# Side-chain replacements in a minibinder against a DUF2147 protein

Target, a DUF2147 domain-containing protein from Pseudomonadota: MKKIIGALLLCLHAGLGQAAGTYDGIWTIDDLPEAGYLMISENNGRVIFAGLNPPDFDGNRRWGASWGDIKDGRVRLTRLINDNIDAVTDVVFTSATTLTLTQKSCRPINPNYVCSLPNGVAFAATKIW

Starting minibinder, 80 residues: ISKPRYAAFMQKFLALAVRIVKSKDPAEKLRVKAEMEALAEEFGIPKEEFDRLIEKHFPEGVTGKPATQFLRFPGEYKLN

This is the structural model for those sequences.
């Protein structure tokens, strides 16, 4: 009895503090599997997207992150750090494991950099983990 | 070429590059490359620079495997 009650209480506390968001995971771009990975974290009505990119043309692995408030499976992402570009991306989660993303705007801030995505082009992504 | 005009060119170039990457038809990839050539001429991009951009983004040709370095989510890349 005592051990069972203690285990139940521990399970309740773990479940309350560690429930994964519906969209949490590692995602790939459906048509572009070599373009790297997206890590998505959802908490309390907010999402963070982090890009796990291959090395750039200079051999550097630059990390990018975007965030926004999610409502009804939709979020408008802005860059967390925008020292090279400033971009806005719309995401629609079409299921727990699928989404579409569309860059709405991108402006180079550092003139040596190019926005990697064209505006207005939709990309599908799928959760793989 | 001014920096804003070059940025506008690159937006259109990348839209065409994504069409190439998404296509499964080598003949379409070659037609899209011809559209890129016309775009470069419209914007006054010298042929040598256009050829360098193609080689950089498609080191195995437009019908081969694209460079992974320019398709970044969310992202930017240094063109050099």
């Amino acid at each position: 009895m005592k051990k069972i009650i203690g285990a139940l209480l521990l399970c309740l506390h773990a479940g309350l503090g560690q429930a994964a968001g519906t969209y949490d995971g590692i995602w790939t771009i459906d048509d572009l599997p070599e373009a790297g990975y997206l890590m998505i974290s959802e908490n309390n009505g907010r999402v963070i997207f982090a890009g796990l990119n291959p090395p750039d043309f200079d051999g550097n692995r630059r990390w990018g992150a975007s965030w926004g408030d999610i409502k009804d499976g939709r979020v408008r992402l802005t860059r967390l750090i925008n020292d090279n570009i400033d971009a806005v991306t719309d995401v629609v989660f079409t299921s727990a494991t699928t989404l579409t993303l569309t860059q709405k705007s991108c402006r180079p801030i550092n003139p040596n950099y190019v926005c990697s995505l064209p505006n207005g082009v939709a990309f599908a992504a799928t959760k793989i983990w | 070429i001014s920096k804003p005009r070059y940025a506008a060119f690159m937006q259109k170039f990348l839209a065409l590059a994504v069409r190439i990457v998404k296509s499964k038809d080598p003949a379409e990839k070659l037609r899209v490359k011809a559209e890129m050539e016309a775009l470069a001429e419209e914007f006054g991009i010298p042929k040598e620079e256009f050829d360098r951009l193609i080689e950089k983004h498609f080191p195995e040709g437009v019908t081969g495997k694209p460079a992974t370095q320019f398709l970044r989510f969310p992202g930017e890349y240094k063109l050099n």

The site combines nonpolar target residues, including L32, F57, V114, P118 and F123, with charged ones such as D31, E34 and R62. The binder's first helix lies against target residues from P111 to F123. A long binder loop passes target L32 and F57, then leads into a short strand that pairs with the target backbone around V114.

All structures and binding effects described here are computed, and none has been measured. Each candidate makes one replacement in the parent sequence, the best binder design up to that point.

## L14Y

Binder L14, in the first helix, rests against target S116 and P118. Tyrosine here is predicted to stabilize the complex, and L14Y enters the parent sequence.

Y14 keeps the S116 contact but leaves P118. Elsewhere, binder P74 meets target I85, and binder E76 loses its salt bridge to target R79. The larger ring with its polar tip may suit this partly polar surface, although the contacts alone do not explain the gain.

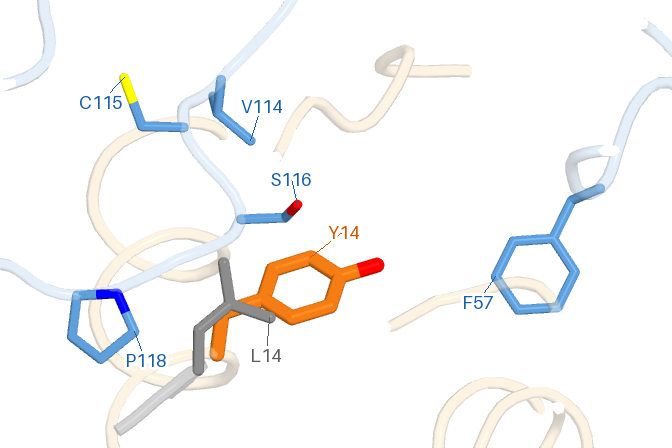
L14Y near target F57, V114, S116 and P118, with the old side chain gray, the new one orange and target residues blue. Each close-up shows one of several predicted models, with close polar atoms joined by dashes; some don't hold up in repeat predictions, and the text doesn't count them.

## G75D

Binder G75, in the loop just before the strand, hydrogen-bonds through its backbone to target S116. Aspartate is expected to reduce affinity sharply.

No reliable bound arrangement emerges. A charged side chain may be hard to accommodate where the backbones meet, and aspartate also allows fewer backbone conformations than glycine.

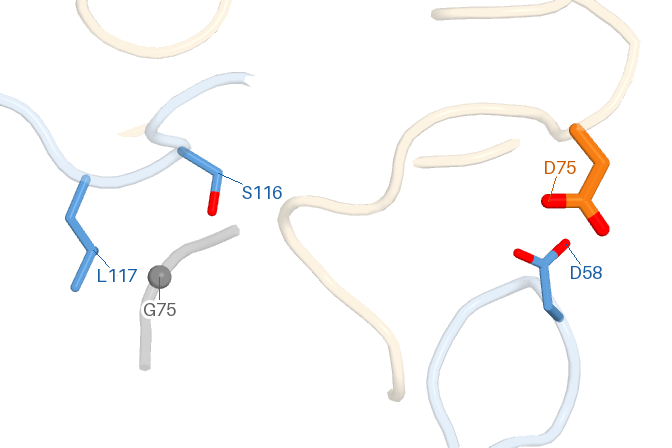
G75D overlaid on the parent's pose, with target D58, S116 and L117.

## L71E

The binder's loop residue L71 makes a nonpolar contact with target L32. The glutamate candidate is a far poorer predicted binder.

Its position on the target is uncertain, so new contacts cannot be assigned. Plausibly, a carboxylate beside L32 would shed water without finding a polar partner in return.

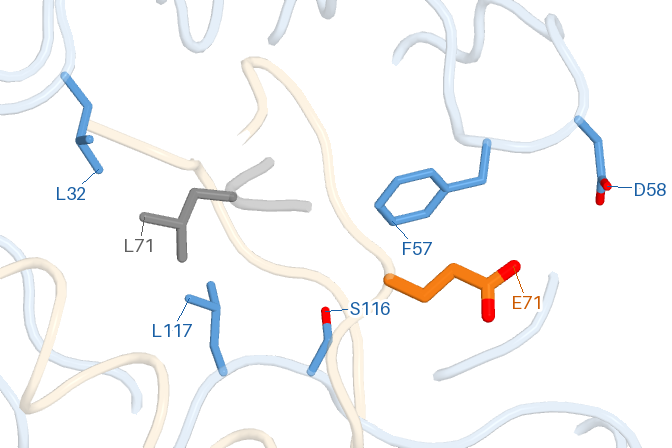
L71E superimposed on the parent's pose, with target L32, F57, D58 and L117.

## E76I

In the binder's strand, E76 forms a salt bridge with target R62, hydrogen-bonds to N84 and lies against I85 and Y113. Isoleucine is predicted to be severely damaging.

I76 retains the I85 and Y113 contacts and a backbone hydrogen bond to target S116, but loses R62 and N84. Isoleucine generally suits strands, so the missing polar interactions are the likely cause.

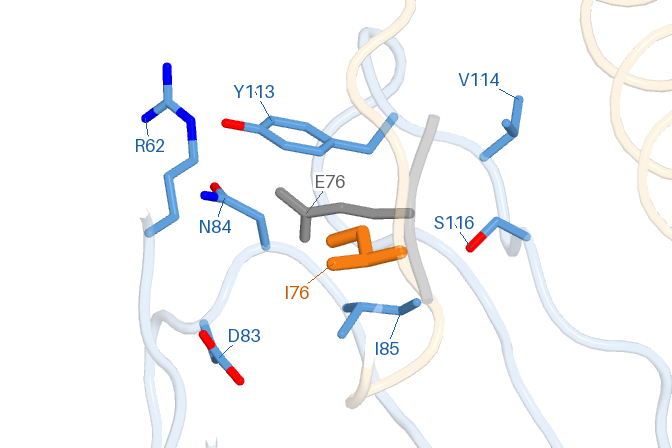
E76I among target R62, N84, I85, Y113 and S116.

## Y14W

Binder Y14 contacts target S116 in the parent sequence. Enlarging it to tryptophan is predicted to destabilize the complex.

W14 reaches target V114 as well as S116. Binder E76 regains its salt bridge to target R79 but loses its Y113 contact and backbone hydrogen bond to S116. The bulkier ring may gain local contact at the expense of the strand's seating.

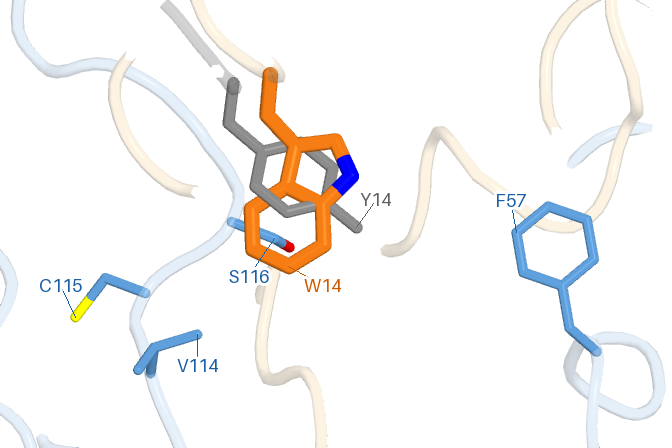
Y14W beside target F57, V114, C115 and S116.

## K78G

Binder K78 extends from the strand to lie against target Y113. With glycine, a large drop in affinity is expected.

This candidate cannot be placed on the target with confidence. Glycine removes the side chain that covers Y113 and tends to loosen strands, and either effect could contribute.

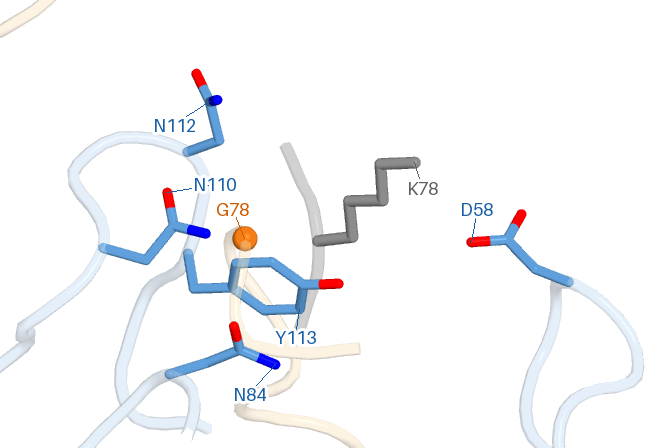
K78G overlaid on the parent's pose, with target D58, N84, N112 and Y113.

## Q69F

Q69, in the binder's loop, touches target D56 and F57. Phenylalanine makes a poorer predicted binder.

The ring only grazes target P54 through F57, while binder H57 and A67 both lose contact with target F57. The added aromatic group appears to disturb the existing packing around F57 without supplying a close fit of its own.

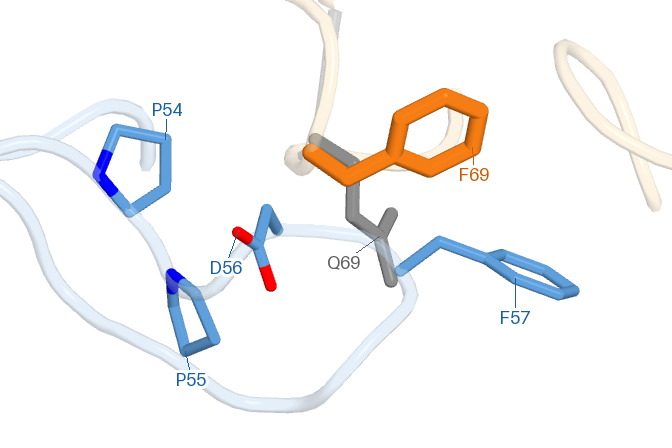
Q69F alongside target P54, P55, D56 and F57.

## K22Y

Binder K22, in the first helix, contacts target V121 and F123 and hydrogen-bonds to the backbone of A122. The tyrosine replacement is expected to reduce affinity.

Y22 lies against target L32, L117, P118 and F123, but the A122 bond is gone, and binder Y14 shifts from target S116 to V114. The extra nonpolar contact apparently does not repay the lost bond and the rearrangement along the helix.

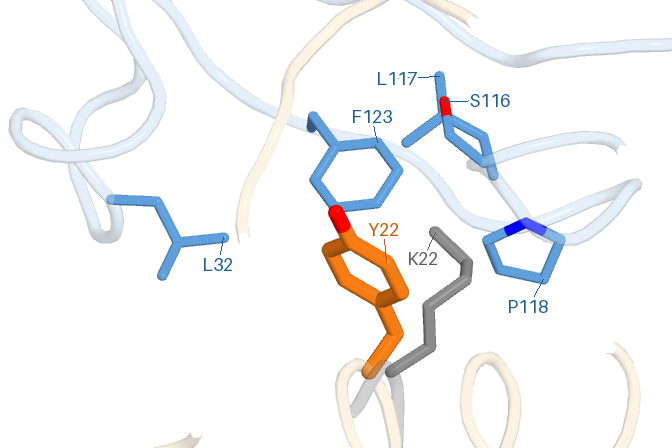
K22Y with target L32, L117, P118 and F123, the parent binder overlaid on the candidate's pose.

## K78L

Leucine replaces binder K78, the strand residue resting on target Y113. It is predicted to destabilize the complex greatly.

No dependable pose results. Since both leucine and glycine fare badly, flexibility alone is an unlikely explanation. Lysine's long reach, its positive charge or both may matter.

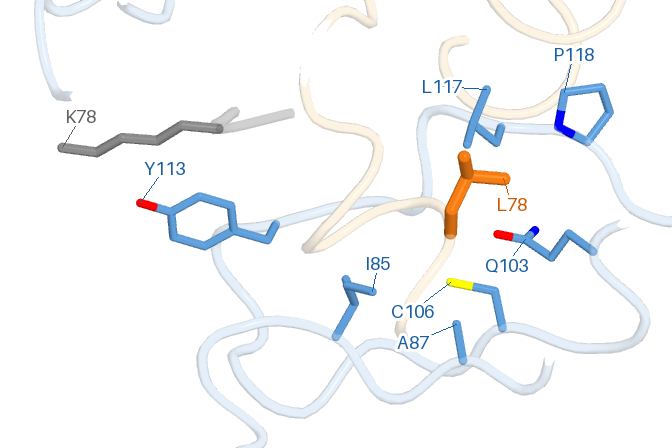
K78L superimposed on the parent's pose, with target I85, Q103, Y113 and L117.

## Q11I

In the parent sequence, Q11 of the first helix touches target V114. Isoleucine at this position is predicted to be highly damaging.

The binding geometry is unresolved. Glutamine can hydrogen-bond to the target backbone, as it does at L117 and N119 in the starting design. A branched, nonpolar side chain loses that option and may also suit the helix less well.

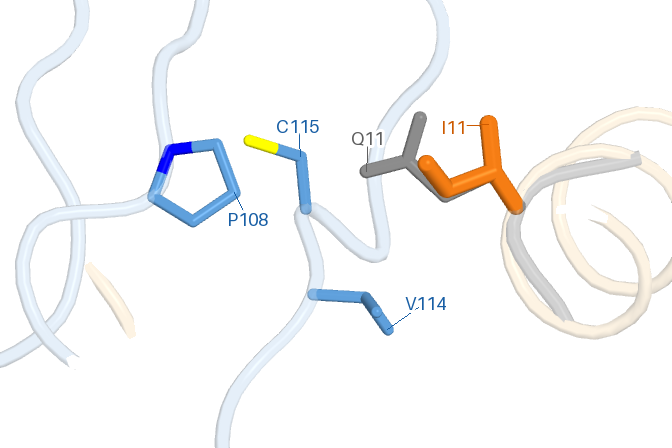
Q11I placed on the parent's pose, with target P108, V114 and C115.

## P66L

Binder P66 sits in the loop against target L32. Lower affinity is expected when it becomes leucine.

L66 makes only a glancing contact with L32. Farther along, binder F73 loses its backbone hydrogen bond to target N53, and binder E76 trades its salt bridge with target R62 for one with R79. These distant changes suggest that proline's rigidity helps shape the loop.

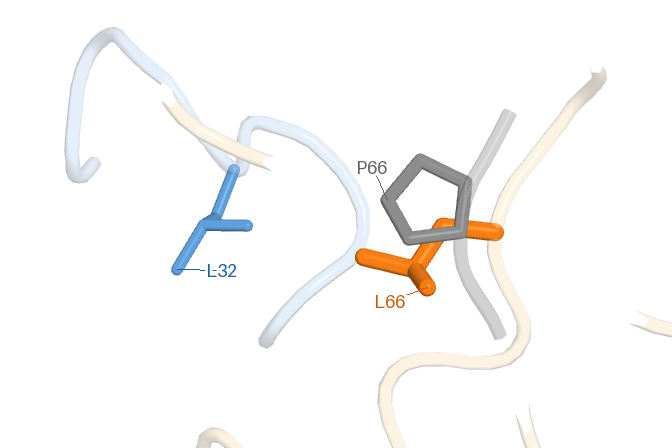
P66L next to target L32.

## G75L

Leucine adds a side chain at binder G75, whose backbone hydrogen-bonds to target S116. The result is a poorer predicted binder.

L75 preserves that bonding and touches target L117. However, binder R72 loses its hydrogen bond to the backbone of target P54 and approaches the like-charged target R62. A side chain here may displace the loop, with a nonpolar one costing less than aspartate.

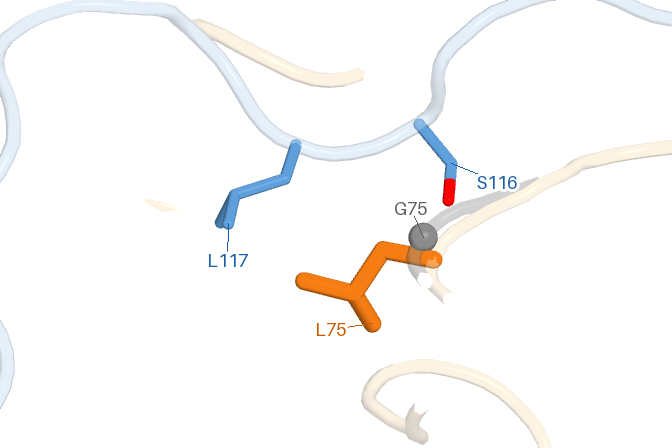
G75L beside target S116 and L117.

## K3E

Near the start of the first helix, binder K3 hydrogen-bonds to target N112. Reversing its charge with glutamate is predicted to destabilize the complex severely.

The candidate has no well-defined pose. Glutamate cannot replace lysine as a hydrogen-bond donor and alters the local electrostatics, but the N112 contact alone hardly explains so large an effect.

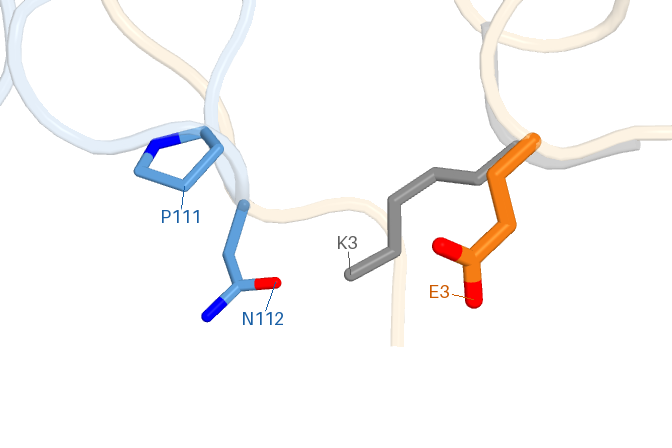
K3E overlaid on the parent's pose, with target P111 and N112.

## K22R

Arginine replaces binder K22, which touches target V121 and F123 and bonds to the A122 backbone. This is expected to enhance affinity, and K22R joins L14Y in the parent sequence.

R22 keeps the A122 bond and exchanges the nonpolar contacts for a salt bridge with target D31. Along the helix, binder M10 meets target V114 and binder Q11 bonds to the target backbone at L117 and N119, while binder K3 releases target N112. The broad guanidinium group probably helps by engaging D31 and A122 together, which neither lysine nor tyrosine does in the L14Y background.

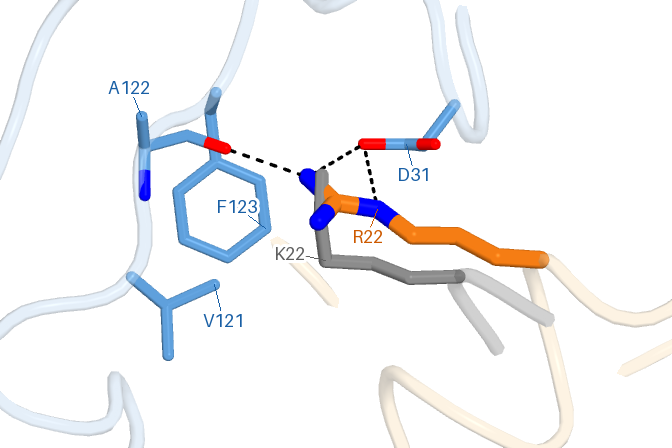
K22R with target D31, V121, A122 and F123.

## R72W

From the binder's loop, R72 contacts target A35, N53 and P54 and hydrogen-bonds to the backbones of A35, P54 and P55. Tryptophan is predicted to be damaging.

W72 lies against the same residues but makes none of those bonds. New interactions elsewhere, including a salt bridge from binder K78 to target D58, do not compensate. This patch seems to favor a side chain that can donate hydrogen bonds in several directions.

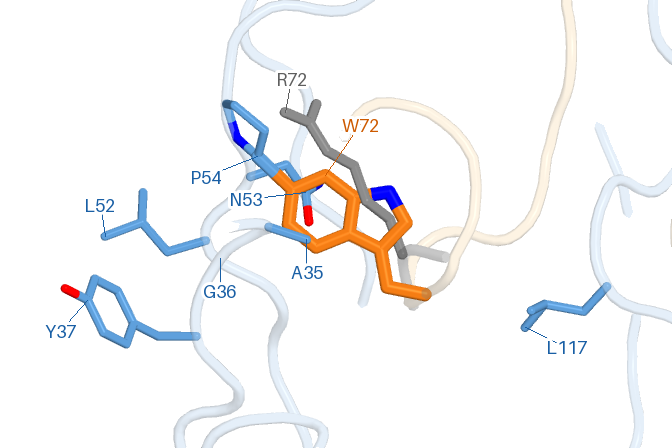
R72W among target A35, G36, N53 and P54.

## Y14D

Binder Y14 now rests on target C115 and S116. Aspartate in its place yields a much poorer predicted binder.

D14 only brushes target C115 and P118, and the binder's loop loses contacts through P66, A67 and R72. The short, charged side chain probably leaves uncovered the surface that the ring occupies, and aspartate is also a weak helix former.

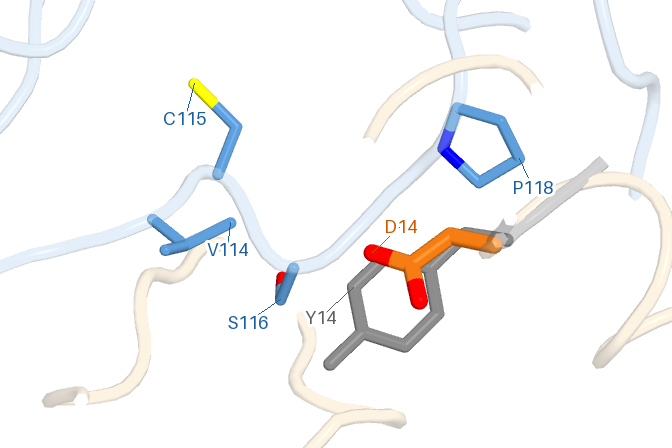
Y14D near target V114, C115, S116 and P118.

## Y14F

Phenylalanine removes only the hydroxyl from binder Y14, the neighbor of target C115 and S116. The replacement is expected to reduce affinity.

F14 contacts target V114 and S116. Binder M10 loses V114, and binder Q11 shifts from the target backbone at L117 and N119 toward V114 and C115. The hydroxyl may help position the ring and helix, although no hydrogen bond from it to the target is evident.

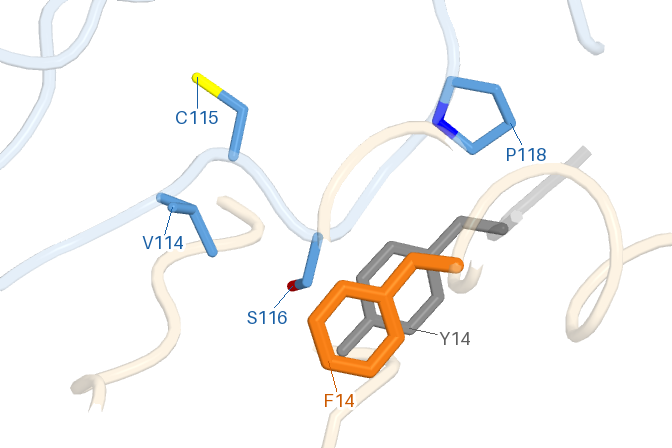
Y14F beside target V114, C115, S116 and P118.

## L79H

Just past the strand, binder L79 touches target N112 and V114 and shares a backbone hydrogen bond with N112. Histidine is predicted to be tolerated, with essentially no change, and the parent sequence keeps leucine.

H79 preserves these interactions, touches target Y113 and bonds to the backbone of target P111. The additions bring no clear benefit, perhaps because backbone pairing matters more than the side chain this close to the terminus.

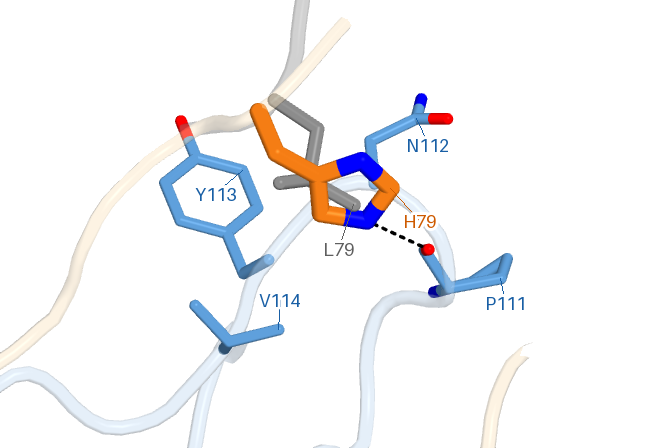
L79H with target P111, N112, Y113 and V114.

## L14Y+K22R

The best design overall carries L14Y+K22R and is a far better predicted binder than the starting design, with a confidently modelled interface.

Final sequence: ISKPRYAAFMQKFYALAVRIVRSKDPAEKLRVKAEMEALAEEFGIPKEEFDRLIEKHFPEGVTGKPATQFLRFPGEYKLN

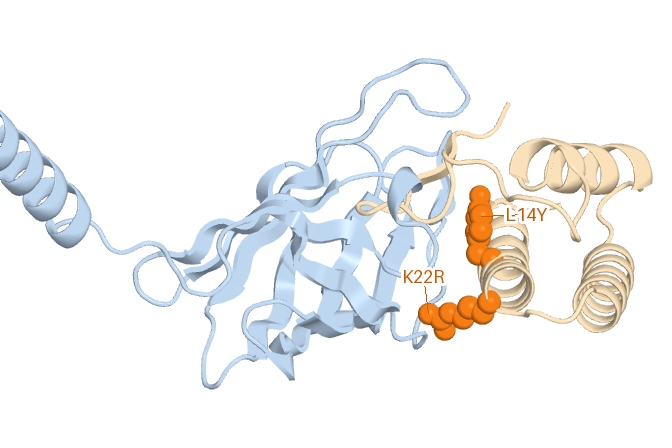
The whole L14Y+K22R complex, with the target pale blue, the binder pale orange and the replaced side chains as orange spheres.

## What the predictions favor against this target

Along the binder's first helix, the predictions favor tyrosine at position 14, against target C115 and S116, over leucine, phenylalanine, tryptophan and especially aspartate. At position 22 they favor arginine, which links target D31 with the A122 backbone. Binder K3 and Q11, both able to donate hydrogen bonds, are strongly preferred to glutamate and isoleucine, respectively.

In the binder's loop and strand, they favor P66 and G75, probably for backbone shape, and a nonpolar residue at position 71. They also favor keeping R72 for its bonds to the target backbone, E76 for target R62 and N84, and K78 against target Y113. Position 79 accepts either leucine or histidine with its backbone pairing intact.

The predictions argue against acidic residues at binder positions 3, 14, 71 and 75, and against the nonpolar or aromatic replacements tried at 11, 22, 69, 72, 76 and 78. Touching more of the target is not enough in these models. The favored side chains fit their own patch while preserving the polar interactions and backbone pairing around them.